The target is an archaeal methyltransferase domain-containing protein, possibly a single domain of it.

Target sequence: MISKMHIEASDKILDMGAGTGRNVLLMLEYLEKGEVIGLEVGAEMKTQFGENASQYDNLTFRVLRIEQELPFEGAIDKVFISFTLHGFKQKDRINIIENAHRALKTGGKFFILDYNEFDLSKKPAFVGLYLV

Starting antibody Fv, with VH and VL each numbered sequentially: VH: DVQLQESGPSLVKPSQTLSLTCSVTGDSIRYSAWSWIRKFPGNRLEYMGYVDDEDDTYYNPSLKSRISITRDTSKNQYYLDLNSVTTEDTATYYCANKAQFYWGQGTLVTVSA VL: DIVLTQSPATLSVTPGNSVSLSCRASQSIKNVLHWYQQKSHESPRLLIKYASKSLSGIPSRFSGSGSGTDFTLSINSVETEDFGMYFCQQKYSDPRTFGGGTKLEIK

Modelled complex:
Amino acid sequence: MISKMHIEASDKILDMGAGTGRNVLLMLEYLEKGEVIGLEVGAEMKTQFGENASQYDNLTFRVLRIEQELPFEGAIDKVFISFTLHGFKQKDRINIIENAHRALKTGGKFFILDYNEFDLSKKPAFVGLYLV
Amino acid sequence: DVQLQESGPSLVKPSQTLSLTCSVTGDSIRYSAWSWIRKFPGNRLEYMGYVDDEDDTYYNPSLKSRISITRDTSKNQYYLDLNSVTTEDTATYYCANKAQFYWGQGTLVTVSA
Amino acid sequence: DIVLTQSPATLSVTPGNSVSLSCRASQSIKNVLHWYQQKSHESPRLLIKYASKSLSGIPSRFSGSGSGTDFTLSINSVETEDFGMYFCQQKYSDPRTFGGGTKLEIK
Repeated sequence: MISKMHIEASDKILDMGAGTGRNVLLMLEYLEKGEVIGLEVGAEMKTQFGENASQYDNLTFRVLRIEQELPFEGAIDKVFISFTLHGFKQKDRINIIENAHRALKTGGKFFILDYNEFDLSKKPAFVGLYLV
Repeated sequence: DVQLQESGPSLVKPSQTLSLTCSVTGDSIRYSAWSWIRKFPGNRLEYMGYVDDEDDTYYNPSLKSRISITRDTSKNQYYLDLNSVTTEDTATYYCANKAQFYWGQGTLVTVSA
Repeated sequence: DIVLTQSPATLSVTPGNSVSLSCRASQSIKNVLHWYQQKSHESPRLLIKYASKSLSGIPSRFSGSGSGTDFTLSINSVETEDFGMYFCQQKYSDPRTFGGGTKLEIK
């Protein structure tokens, strides 16, 4: 799935709801000059990556609520969110999408991976790819 | 295109504070971590520390309470303050991002009476 | 602190020949070892990260190998623009530390 983002080595990536950090590690394999910013990470995962922070000098974790106003404006090449939107009410989903749009540079891309129709009993499916 | 440029005095007297500015163009410093590194006469490099996007810092224990790294996102600049310098602090000082992909050109600071 | 020992301190080579530069760590740093080139009056330039991962735009004649404590930077068919200083750096444990450097010079 991450390969479908066509990550460039210089991309600055915002992972909204980084959770366990698995996708972050995959994204880092594509980066040279670029960076990943992970949001809403679990406390255990922040501690685990903190112990290995020197190895991943292009990785930053921040504890921010993605449905509230975020401090990113026109700075991000690619925004990614996986298995997170289905857990929010529609008002909050709109806020999250608006935050992603505000964070993106001109020509930036927003990637969503979630359950089809947001039903947790079904297998994951690619929900959408959005260009800004 | 990201570029870093050091500025500040080239001569500092012992016991004074060495203060340098790194000006960054081509990207915002707000969302990343930014480092200072120095090269002594004789080609020995020392990683001094960084300031991150939450204003948290890491400092090399060799520099402990003498070092302060701060930033001003409105000016897109970050700073090095090194207190109580001696002649042993004579070095070329580089600013660089935390990944050390982007470097400034370096500025020689001489500590001499 | 983790000490990195680079050898030789100076390496004289005729252009066209191949060379290997050594970096040895005082304890295992897994693969978290990076190589920089610094030419006269220039800033360091990152060549290789994680022991063997070459950056885009770096000539293919540069390659890195090793893990644990023993690391090598190889330059096949050295060119005149390759002369200068080479430093290894570990980012496995804080503080990040550099080796003492190897000077690559014309024979």

All structures and effects described here are predictions from computer models, and none has been checked by experiment.

## Design 1: VL K91M

The substitution K91M, in CDR-L3, is predicted to be severely damaging. In the starting design, VL Lys91 lies against Asp57, in a loop of the target, and forms a salt bridge with it. With methionine there, the antibody can no longer be placed on the target with confidence. Methionine has much of the length and flexibility of lysine but no charge, which suggests that the charge pairing is what matters. The starting design remains the current lead.

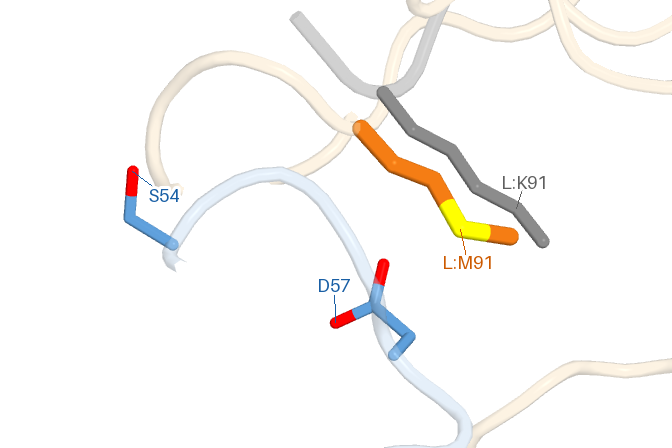
VL K91M near target Ser54 and Asp57, with the old side chain in gray, the new one in orange and target residues in blue. The close-ups each come from a single predicted structure, whose polar contacts are dashed; only those that persist from model to model count as bonds in the text.

## Design 2: VL Y50F

In CDR-L2, Y50F is predicted to be advantageous. VL Tyr50 donates a hydrogen bond to the backbone of target Gln55. Phenylalanine lacks the hydroxyl and gives up that bond, but its ring rests against both Gln55 and Tyr56 of the target. A hydrogen bond at an interface must repay the cost of taking its partners out of water, and here a nonpolar contact appears to be worth more. This design becomes the current lead.

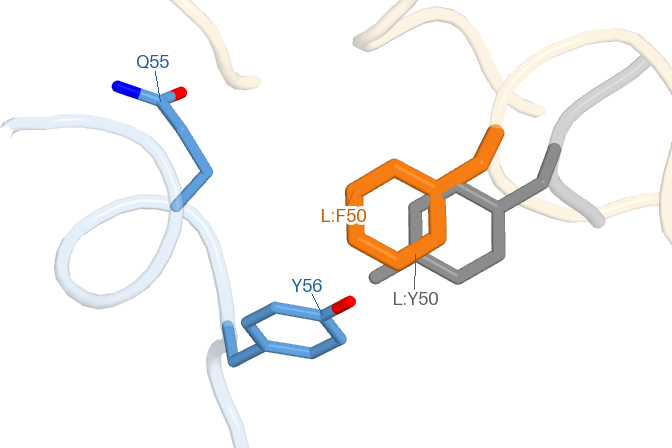
VL Y50F with target Gln55 and Tyr56.

## Design 3: VL R96E

Reversing a CDR-L3 charge with R96E is predicted to be damaging. VL Arg96 forms a second salt bridge to target Asp57, whereas glutamate finds no lasting partner on the target. The hydrogen bond from VL framework residue Lys49 to the backbone of target Leu31 also disappears. Repulsion between the two carboxylates probably adds to the cost of the lost bridge, and Arg96 is kept.

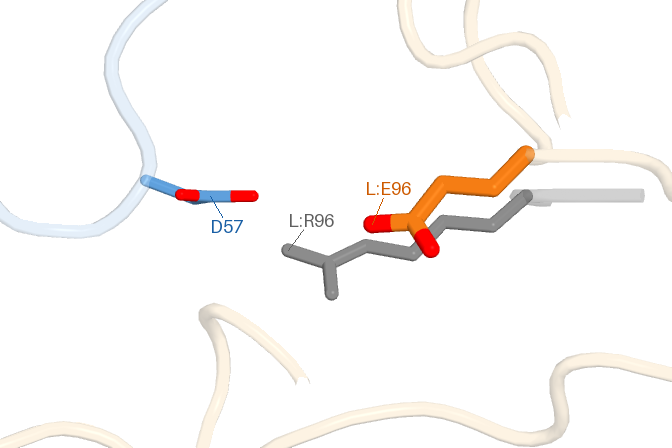
VL R96E beside target Asp57.

## Design 4: VH S32K

S32K, in CDR-H1, is predicted to be highly damaging. VH Ser32 makes a hydrogen bond to Glu35 on a target strand, and the lysine variant yields no reliable model of the complex. Lysine might seem a natural partner for glutamate, but it is much longer than serine, and target Lys12 is also close by. Crowding, charge repulsion or both may be responsible. The serine stays.

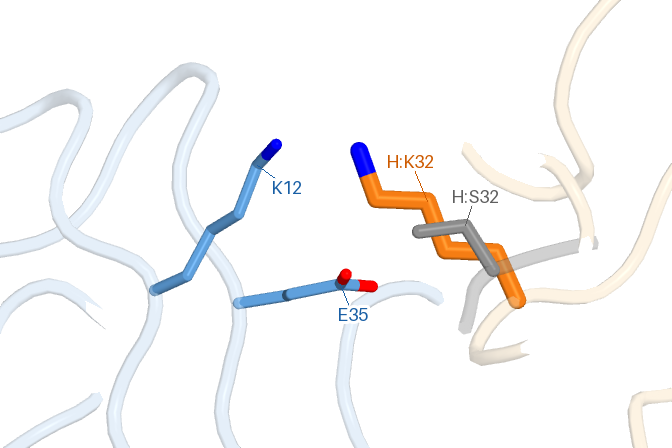
VH S32K near target Lys12 and Glu35.

## Design 5: VH D27E

Lengthening an acidic side chain in CDR-H1 with D27E is predicted to be tolerated, with no real gain. VH Asp27 forms a salt bridge with target Lys12. Glutamate preserves the bridge and lies more fully against the lysine, but it also brings its negative charge close to target Glu35. The added contact and the repulsion may cancel, and the current lead retains Asp27.

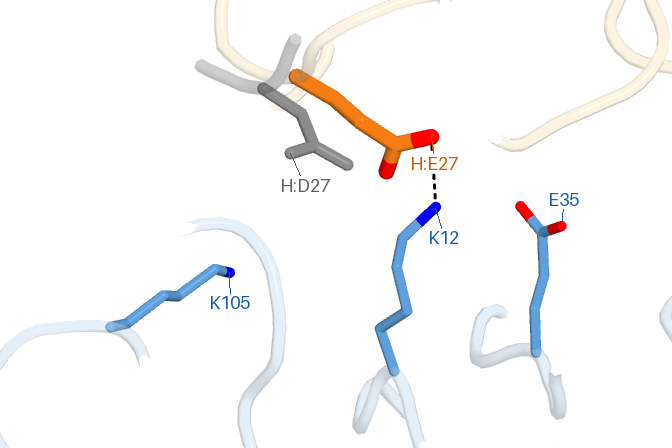
VH D27E with target Lys12, Glu35 and Lys105.

## Design 6: VH E54I

The CDR-H2 substitution E54I is predicted to be advantageous. In the current lead, VH Glu54 both leans against and forms a salt bridge with Arg62, on a target strand. Isoleucine keeps the close contact without the charge pairing. Arginine offers a hydrocarbon stem as well as a charged tip, and VH Asp52 and Asp53 are already on hand to pair with the tip. A third carboxylate may therefore be less useful than a nonpolar side chain. E54I joins VL Y50F in the current lead.

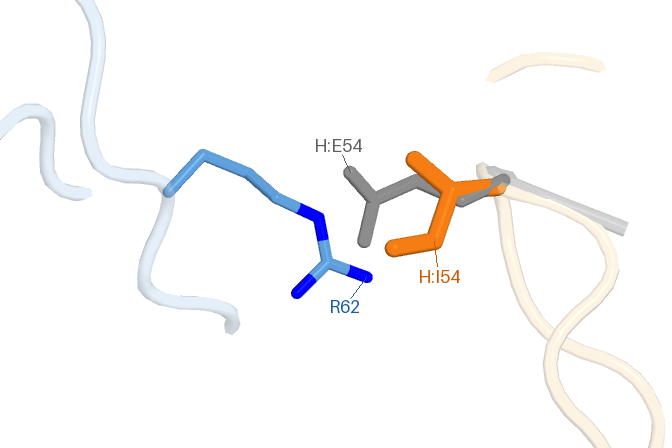
VH E54I beside target Arg62.

## Design 7: VH K98R

For K98R, in CDR-H3, the prediction is that the exchange is tolerated and essentially neutral. VH Lys98 sits against target Asp57, and arginine does the same, while VL Arg96 gains some contact with that aspartate. Both lysine and arginine are long and positively charged, so they appear interchangeable beside this acidic residue. The current lead keeps lysine.

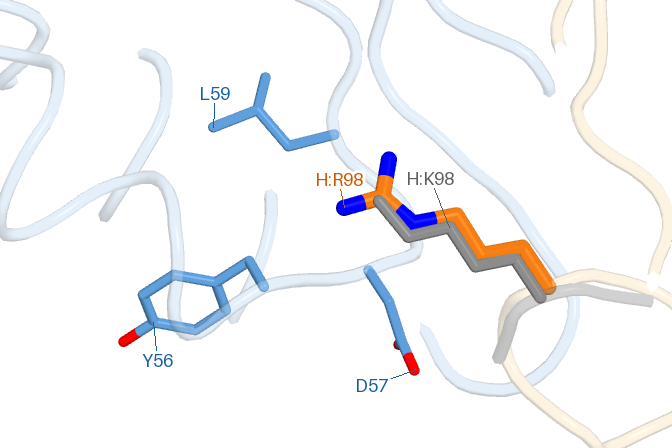
VH K98R with target Tyr56, Asp57 and Leu59.

## Design 8: VH A99Y

At the next position in CDR-H3, A99Y is predicted to be damaging. VH Ala99 only grazes target Asp57. Tyrosine reaches much farther, making hydrogen bonds to the backbone of target Lys33 and Gly34 and pressing against Lys33, Glu35, Asp57 and Asn58. These added contacts do not explain the decline. The large ring may strain the loop or shut water away from charged groups, a reminder that more contact need not mean a better design. Alanine is retained.

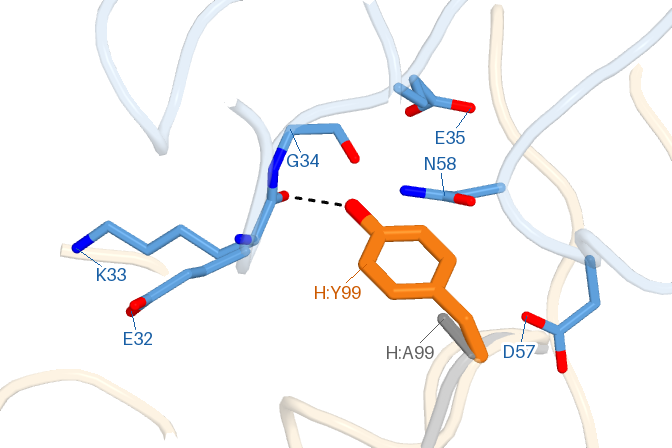
VH A99Y among target Glu32, Lys33, Gly34, Glu35, Asp57 and Asn58.

## Design 9: VH Y31L

Y31L, in CDR-H1, is predicted to be tolerated, leaving the design about level with the current lead. VH Tyr31 makes hydrogen bonds to the backbone of target Pro71 and Glu73 and nestles against Phe72 and Ala75. Leucine cannot form those bonds and instead makes hydrophobic contact with target Ile37 and Phe72. Meanwhile VH Arg30 picks up a hydrogen bond to the Pro71 backbone, which may help offset the loss. The substitution is not carried forward.

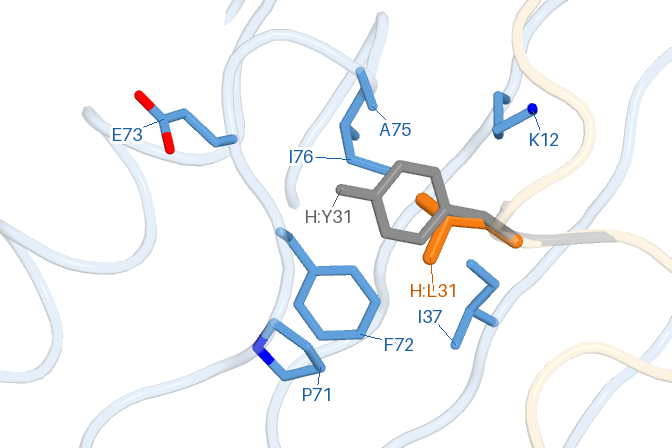
VH Y31L near target Ile37, Pro71, Phe72, Glu73 and Ala75.

## Design 10: VH K98L

Placing leucine in CDR-H3 through K98L is predicted to be very damaging. The original VH Lys98 rests on target Asp57, but the variant has no convincing predicted arrangement on the target. Since arginine serves here and leucine does not, the position seems to need a positive charge, a long unbranched side chain, or both, even though no direct salt bridge is modelled. Lys98 remains.

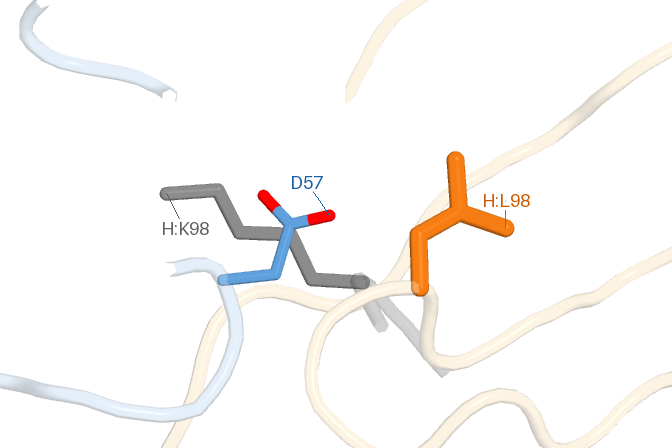
VH K98L near target Asp57, with the variant laid onto the pose of the earlier design.

## Design 11: VL Y92Q

The CDR-L3 substitution Y92Q is predicted to be tolerated and to make little difference. Neither VL Tyr92 nor the glutamine that replaces it holds a consistent contact with the target. Exchanging an aromatic ring for an amide thus has no evident interaction to make or break, and the current lead is unchanged.

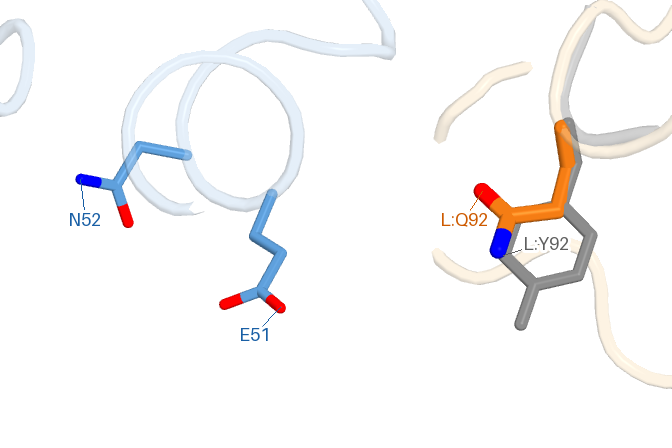
VL Y92Q with target Glu51 and Asn52.

## Design 12: VH Y31M

Methionine in CDR-H1, introduced by Y31M, is predicted to be damaging. The hydrogen bonds from VH Tyr31 to the target backbone at Pro71 and Glu73 are lost, as is its contact with Ala75. Methionine touches target Ile37 and Phe72, just as leucine does, so those contacts cannot explain why the two differ. The compensating bond from VH Arg30 does not appear this time, and the more flexible methionine may also cost more to hold in place. Tyr31 is kept.

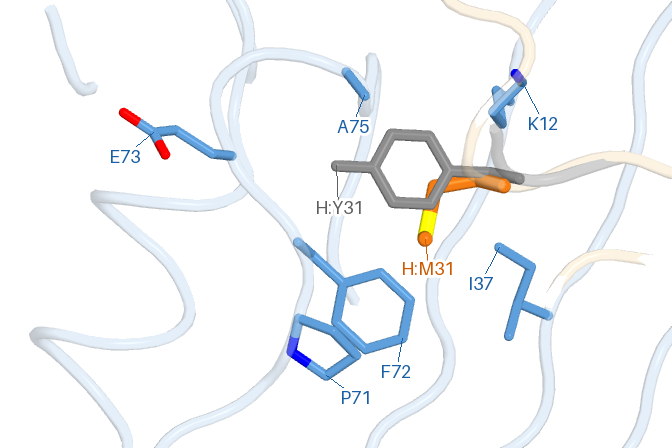
VH Y31M near target Ile37, Pro71, Phe72, Glu73 and Ala75.

## Design 13: VL Y92N

With Y92N, the predicted effect is negligible and the substitution is tolerated. Like the tyrosine it replaces in CDR-L3, VL Asn92 has no persistent partner on the target. Two amides of different length now give the same result, suggesting that this side chain contributes little in the current lead. Tyrosine stays.

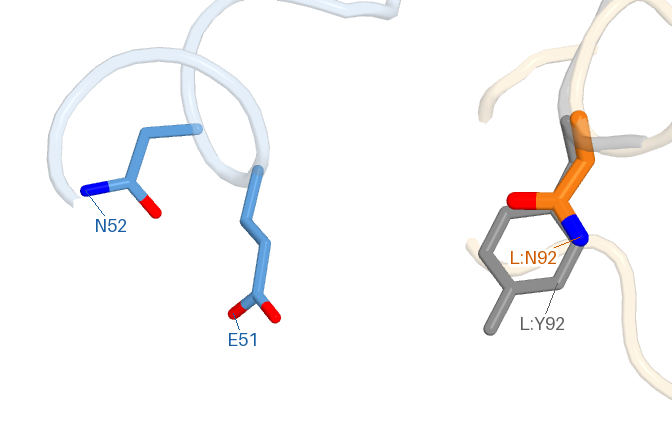
VL Y92N with target Glu51 and Asn52.

## Design 14: VH D52T

Removing a CDR-H2 charge with D52T is predicted to be tolerated, bringing neither benefit nor harm. VH Asp52 forms a salt bridge with target Arg62, which threonine merely brushes. The neighboring VH Asp53 also pairs with Arg62, so the lost bridge may be largely redundant. The current lead continues with Asp52.

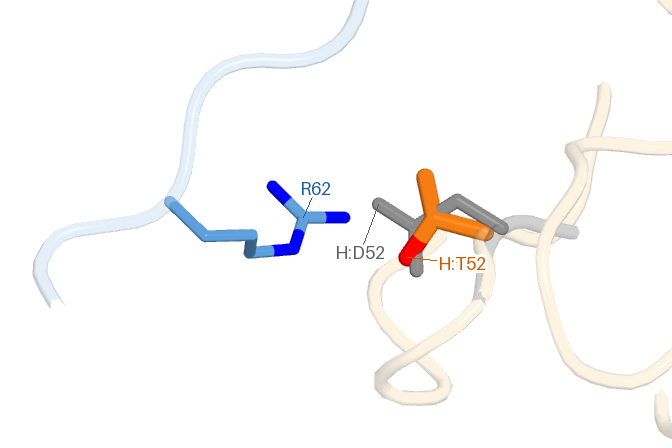
VH D52T beside target Arg62.

## Design 15: VL D94Y

D94Y, in CDR-L3, is predicted to be advantageous. VL Asp94 has no stable contact with the target, and tyrosine makes only glancing contact with target Ser54 and Asp57. The clearer changes occur nearby: VH Ala99 settles against Asp57, and VL Tyr92 now lies against target Gln55 and forms a hydrogen bond to it through its own backbone. The benefit may therefore be indirect, arising from better seating of the loops or from removal of a negative charge near Asp57. This design becomes the current lead.

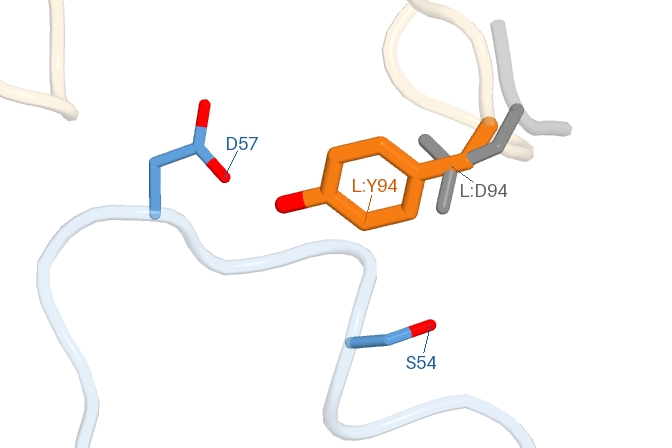
VL D94Y with target Ser54 and Asp57.

## What the predictions favor

The best design combines VL Y50F, VH E54I and VL D94Y. It is predicted to be a large improvement on the starting design, and its interface is modelled with confidence.

Final sequence: VH: DVQLQESGPSLVKPSQTLSLTCSVTGDSIRYSAWSWIRKFPGNRLEYMGYVDDIDDTYYNPSLKSRISITRDTSKNQYYLDLNSVTTEDTATYYCANKAQFYWGQGTLVTVSA VL: DIVLTQSPATLSVTPGNSVSLSCRASQSIKNVLHWYQQKSHESPRLLIKFASKSLSGIPSRFSGSGSGTDFTLSINSVETEDFGMYFCQQKYSYPRTFGGGTKLEIK

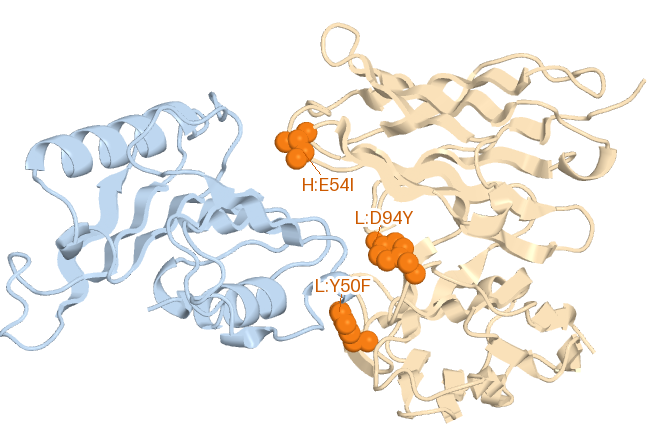
The final complex, with the target in pale blue, the antibody in pale orange and the side chains that differ from the start as orange spheres.

The predictions favor surrounding target Asp57 with positive side chains: lysine at VL 91, arginine at VL 96, and lysine or arginine at VH 98. They also favor a small hydrogen-bonding residue at VH 32 for target Glu35, and alanine over tyrosine at VH 99. At VH 31, tyrosine or leucine suits the surface around target Phe72, while either acidic residue at VH 27 pairs with target Lys12. VH Phe101 and Tyr102 and VL Leu55 and Ser56 contact the target loop at Glu32 and Lys33, although these positions are not varied.

The predicted gains come from uncharged, largely hydrophobic side chains: phenylalanine at VL 50 against target Tyr56, isoleucine at VH 54 against target Arg62 with an aspartate alongside, and tyrosine in place of aspartate at VL 94. The changes to avoid are removing or reversing the positive charges around Asp57, putting lysine at VH 32 or a bulky ring at VH 99, and using methionine at VH 31.